Q: The target is a DUF3343 domain-containing protein from Coprothermobacter proteolyticus, possibly just one domain of it: MEQHSTSGYYLITFPSVHHAMAFEDKARNGPLVFQLIPVPREISSSCGVAAKVQHITKEELLQLLREYNLSFSGVYFYADDGFSKPQRVL

The starting binder is a nanobody: QVQLQESGGGLVQAGGSLRLSCAASGSISSIVSMGWYRQAPGKQRELVAHSNPQGYTIYADSVKGRFTISRDNAKNTVYLQMNSLKPEDTAVYYCNAVARLGPGEQTRYWGQGTQVTVSS

The predicted pose of the binder on its target:
Amino acid sequence: MEQHSTSGYYLITFPSVHHAMAFEDKARNGPLVFQLIPVPREISSSCGVAAKVQHITKEELLQLLREYNLSFSGVYFYADDGFSKPQRVL
Amino acid sequence: QVQLQESGGGLVQAGGSLRLSCAASGSISSIVSMGWYRQAPGKQRELVAHSNPQGYTIYADSVKGRFTISRDNAKNTVYLQMNSLKPEDTAVYYCNAVARLGPGEQTRYWGQGTQVTVSS
């Protein structure tokens, strides 16, 4: 169907470091490709740690967040065009 | 690198069963999870099931109780037993593996897909 390579990645923010750690524990060794990184300065977040998620479409990410029943505070899309501001998508 | 080969797709009547197989080869020691996604015409690809070598599994709600993922670690093969098939299960089913390339570095590999068609 669609074979578009979405040029970018998603950033998941959390209410606390505890939530970020719980996310990593649940998602570790599962279908998500992610890493924990410092929250970028342009994002306002209660927690200084975010999850960078790559190689995924918006719809797939939203399905996985729902299926994992994970707590988070927001989801942002970062385009790889060097100009676009991050877009909040959830 | 990792190569994934699916088999077992086909045409089946509603209420029937199919078993899909996916064999991994290549850099298989790097694989930390394997499973199945599906994509129906006009829809986005969605998770069906994923499993790791320790037996932890995740299923899409739409298939729970009907589909079972299993794994033969000696053969690096993952299976999807699909029971009580419905027309809405019609899709191309893709094998997927997540591999750990190094500290904090992971990637995903995909098979070419196998068609499953469920007639009413």

How does it sit on the target?

A: The structures and binding effects here are model predictions, so experiments might show something different. Numbering runs sequentially along each chain, not by an antibody scheme.

The binder's V32 and S33 in CDR1 rest on target loop residues N29 and G30, while H50 in CDR2 and V98 in CDR3 meet target P31. Binder Q106 and R108 lie against target V33, and R108 also bonds to target H55 and E60. Along the target's helical E59 to Y68 stretch, the binder contributes CDR2 residue I58 and framework residues Y37, Q44, L47 and D61.

Q: Each step mutates the parent, the best binder so far. The first is N52->K in CDR2, where asparagine only grazes target N29. Would ordering it give me a better binder?

A: No, the prediction is an equivalent binder, so the parent stays. Lysine lies against target N29 and hydrogen-bonds to the backbone of R28. The cost of pinning down a flexible side chain may offset those contacts.

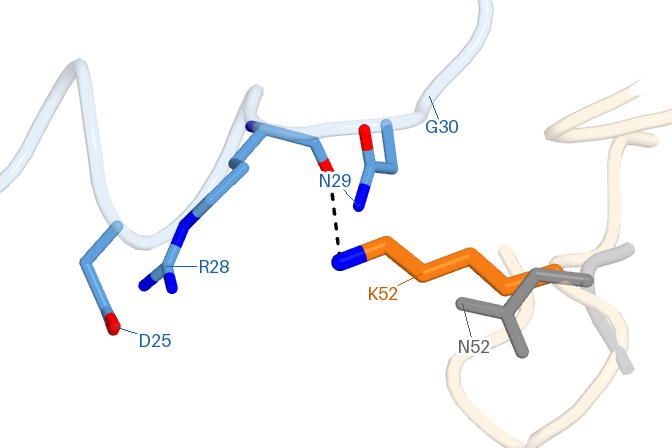
N52->K, with the old side chain gray, the new one orange, and target D25, R28, N29 and G30 blue. In every panel, a dashed line is a polar contact in that particular model; the text counts only contacts that most of the models share.

Q: Binder R108 touches target V33, hydrogen-bonds to the H55 backbone and forms a salt bridge with E60. Is binding lower or higher after R108->Y?

A: Lower, as modelled, and the mutation is dropped. No reliable pose emerges. A rigid, neutral ring probably cannot replace a long, positively charged side chain here.

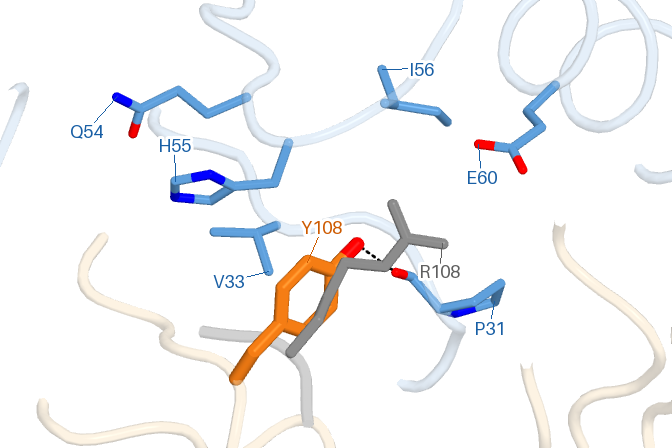
R108->Y beside target V33, H55 and E60.

Q: S33->M comes with N52->G, changing residues that rest on target G30 and brush N29, respectively. What is the expected outcome relative to the parent?

A: Likely much impaired, so neither is kept. The binder's placement becomes uncertain. Methionine may crowd the target loop and glycine may loosen CDR2, but their effects cannot be separated.

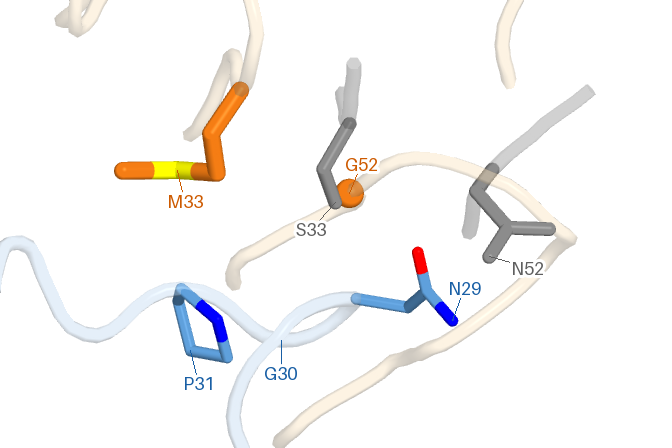
S33->M and N52->G near target N29, G30 and P31.

Q: Binder H50 sits against target P31. Would H50->E give me a better binder?

A: No, a far worse one is predicted, and H50 stays. There is no dependable structure to inspect. Rings often pack well against proline, whereas glutamate would plausibly bury an unpaired charge there.

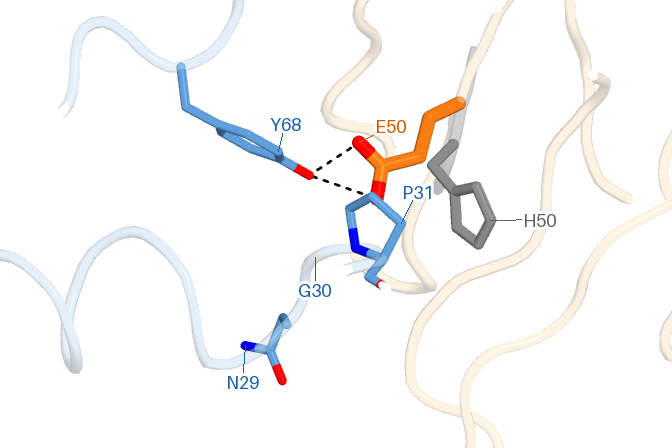
H50->E with target N29, G30, P31 and Y68.

Q: Is binding lower or higher after S33->V alone, at the serine resting on target G30?

A: Predicted binding is lower, so serine remains. The model cannot place this variant with confidence. Valine branches right beside the backbone, which may be awkward so close to the target loop.

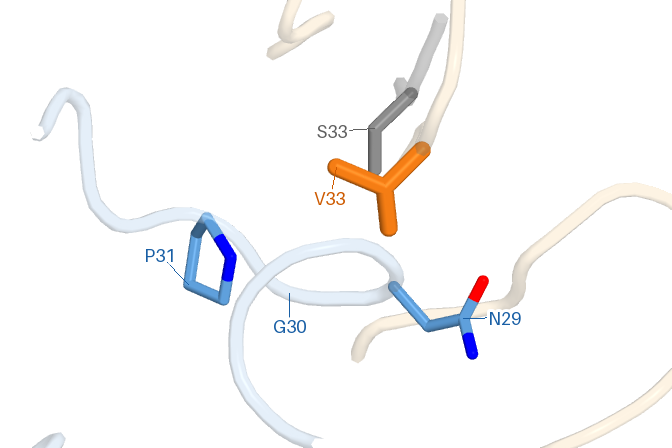
S33->V beside target N29, G30 and P31.

Q: Binder V32 contacts target N29, and binder I58 lies on target E67 and Y68. What should I expect from V32->H with I58->N?

A: Binding is likely to be severely impaired, and both are discarded. No trustworthy pose results. Losing hydrophobic packing on target Y68 is one possible cause, although the bulkier histidine could also be responsible.

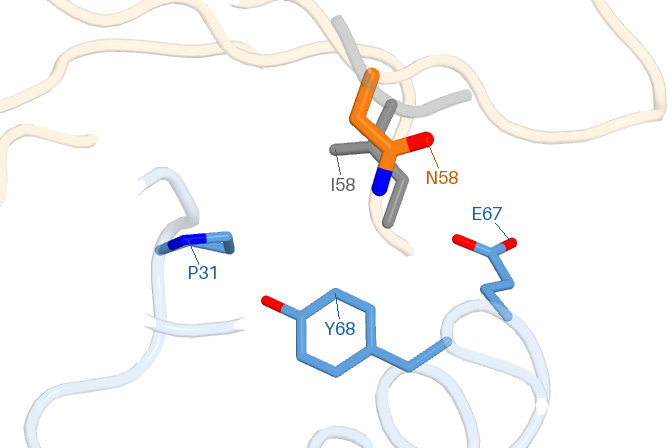
I58->N with target P31, E67 and Y68.

Q: S33->P changes the contact with target G30, and G104->D replaces a CDR3 glycine that skims target Q35. Would this pair be a better binder to order?

A: No, it is computed to be equivalent, and the parent stands. Proline touches target N29 and G30, binder V32 loses its contact with N29, and the aspartate finds no steady partner. Proline's compact ring apparently fits, suggesting that shape matters more here than serine's hydroxyl.

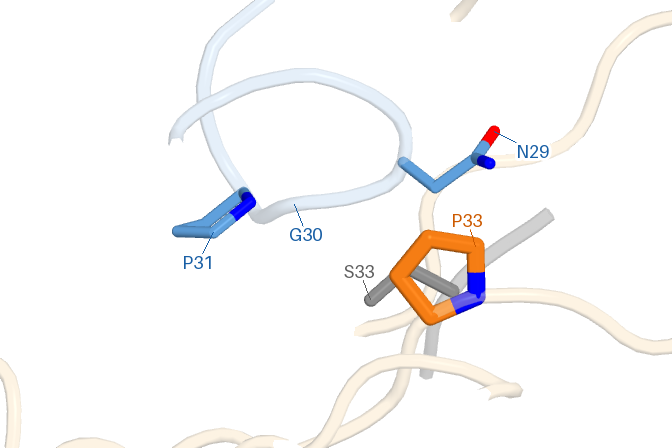
S33->P beside target N29, G30 and P31.

Q: Binder Y56 in CDR2 has no lasting contact with the target. Is binding lower or higher after Y56->R?

A: Higher in the prediction, and this becomes the parent. Arginine hydrogen-bonds to the backbones of target D25 and K26, and binder N52 gains a hydrogen bond to the backbone of target N29. Arginine's reach and hydrogen-bond donors probably suit the carbonyls exposed where the target helix gives way to a loop.

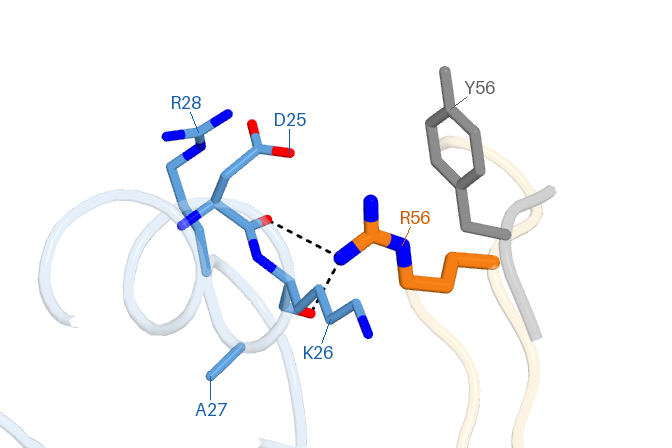
Y56->R with target D25, K26, A27 and R28.

Q: Binder I58 rests on target E67 and Y68, while its neighbour Y59 just brushes E67. What is the expected outcome of I58->L with Y59->V?

A: Likely improved, and both are carried forward. Leucine keeps those contacts and also reaches target P31, while valine still only brushes E67. Binder S33 loses a hydrogen bond to the target G30 backbone, and binder K64 loses a salt bridge with target E67. Leucine may fit well enough to outweigh these losses, but neither mutation is tested alone.

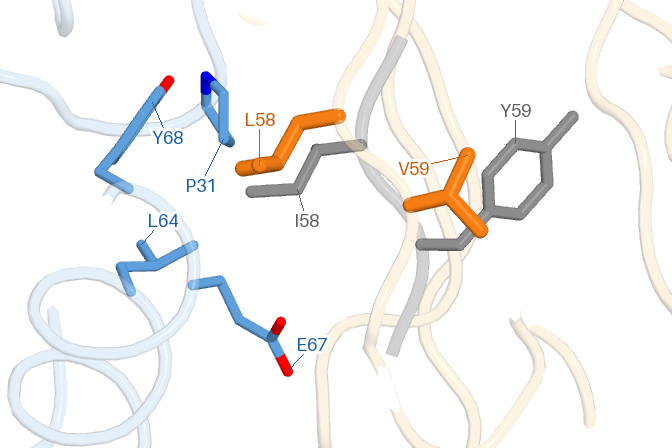
I58->L and Y59->V near target P31, L64, E67 and Y68.

Q: Binder A99 has no steady target contact. Binder R108 lies on target V33 and H55, bonds to the H55 backbone and pairs with E60. Would A99->V with R108->K give me a better binder?

A: Yes, a better one is predicted, and it becomes the parent. Lysine keeps the packing and backbone bond but lacks the salt bridge, and valine stays off the target. The contacts do not explain the gain, and neither mutation can take sole credit.

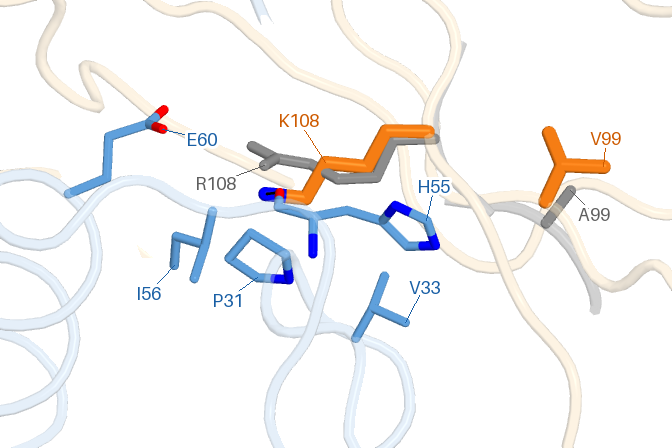
R108->K and A99->V with target V33, H55 and E60.

Q: Binder T57 makes no consistent contact, and binder T107 grazes target V33 and H55. Is binding lower or higher after T57->A with T107->N?

A: Neither; modelled binding is essentially the same, so the parent is unchanged. Asparagine settles against target H55, and alanine has no steady partner. The added contact seems to be worth little.

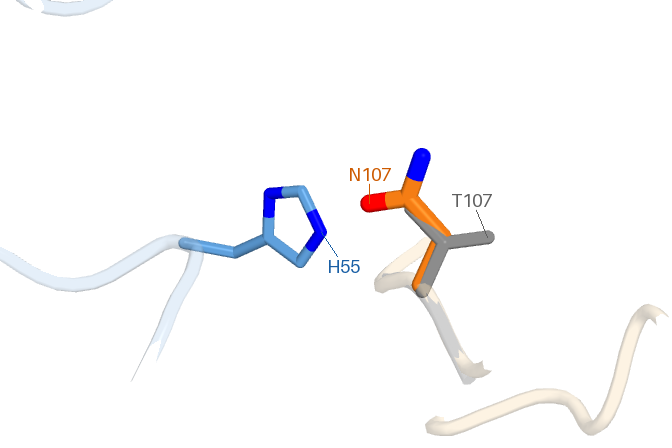
T107->N beside target H55.

Q: What is expected when T107->N, at that same lightly touching threonine, comes with G102->S, at a CDR3 glycine with no stable target contact?

A: Binding is likely comparable to the parent's, and neither is adopted. Asparagine again meets target H55, while serine stays clear. Both pairings suggest that closer contact at binder position 107 adds little.

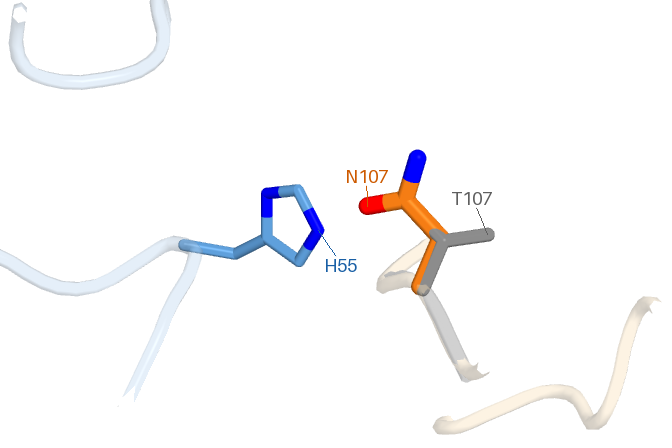
T107->N from this pairing, with target H55.

Q: Binder R56 bonds to the backbones of target D25 and K26, and binder V98 covers target P31 and V33. Would R56->Y with V98->G be a better binder to order?

A: No, it is predicted to be far worse, so the parent stays. Its pose is unresolved. Restoring tyrosine undoes an earlier gain, and glycine presumably leaves a hydrophobic gap, but each one's share of the loss is unknown.

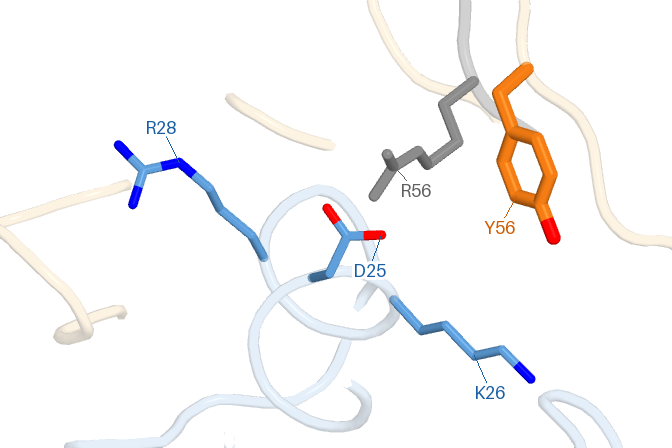
R56->Y near target D25, K26 and R28.

Q: In this parent, L58 touches target E67 and Y68, and V98 touches target P31 and V33. Is binding lower or higher after L58->F with V98->I?

A: Computed binding is lower, and both are dropped. Phenylalanine adds target L64 to leucine's contacts, and isoleucine keeps valine's. That does not account for the decline, though either larger side chain might strain a snug fit.

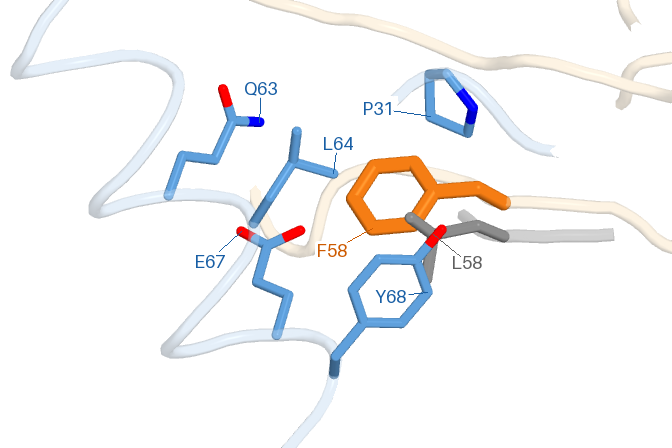
L58->F with target L64, E67 and Y68.

Q: Binder R100 and G104 make glancing contact with target N29 and Q35, respectively. What is the expected outcome of R100->K with G104->S?

A: Likely comparable, leaving the parent in place. Lysine has no steady contact, and serine only skims target Q35. Both positions seem peripheral enough to tolerate modest changes.

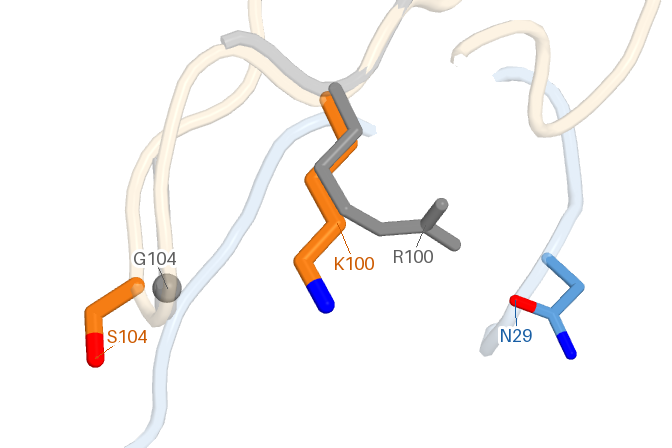
G104->S and R100->K, shown with target N29.

Q: Binder S33 rests on target G30, while binder K108 lies on target V33 and H55 and bonds to the H55 backbone. Would S33->R with K108->Y give me a better binder?

A: No, the prediction is far worse, and neither is kept. The variant has no reliable placement. Tyrosine at 108 is already unfavorable alone in the starting design, and arginine may add crowding at the target loop.

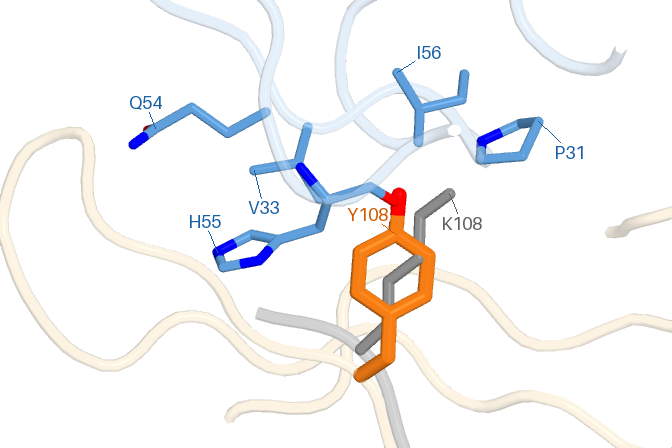
K108->Y, laid onto the parent's pose, near target V33, Q54 and H55.

Q: Which design comes out best overall?

A: The one carrying Y56->R, I58->L, Y59->V, A99->V and R108->K, which is predicted to bind far better than the start: QVQLQESGGGLVQAGGSLRLSCAASGSISSIVSMGWYRQAPGKQRELVAHSNPQGRTLVADSVKGRFTISRDNAKNTVYLQMNSLKPEDTAVYYCNAVVRLGPGEQTKYWGQGTQVTVSS

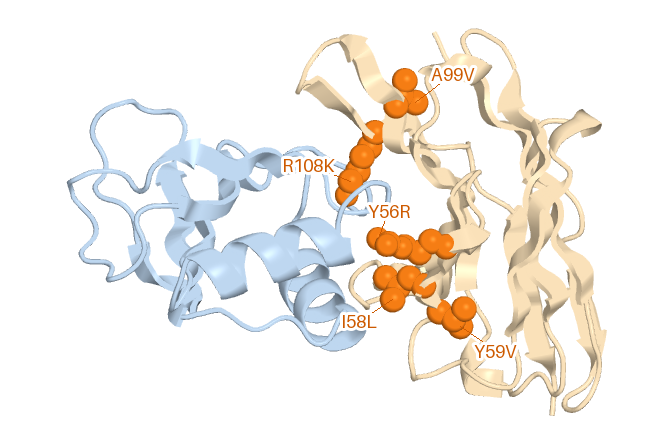
The whole final complex, with the target pale blue, the binder pale orange and side chains that differ from the start as orange spheres.

Q: What does this target want from a binder?

A: The predictions favor a close fit around the target's N29 to V33 loop, with a compact residue at binder position 33, histidine at 50 and valine at 98. The clearest single gain is arginine at binder 56, which reaches the backbone of target D25 and K26.

They also favor a medium aliphatic side chain such as leucine at binder 58, against target E67 and Y68, and a long, positive one at binder 108, bonding to the target H55 backbone. The framework supports these contacts, with binder L47 on target Q63 and L64, and binder R45 forming a salt bridge with target E60 in the final design.

On the binder, the predictions argue against glutamate at 50, tyrosine at 108 and valine at 33. Paired mutations also cast doubt, less directly, on long side chains at 33, asparagine or phenylalanine at 58, and shrinking or enlarging V98. Extra contacts alone do not reliably improve predicted binding.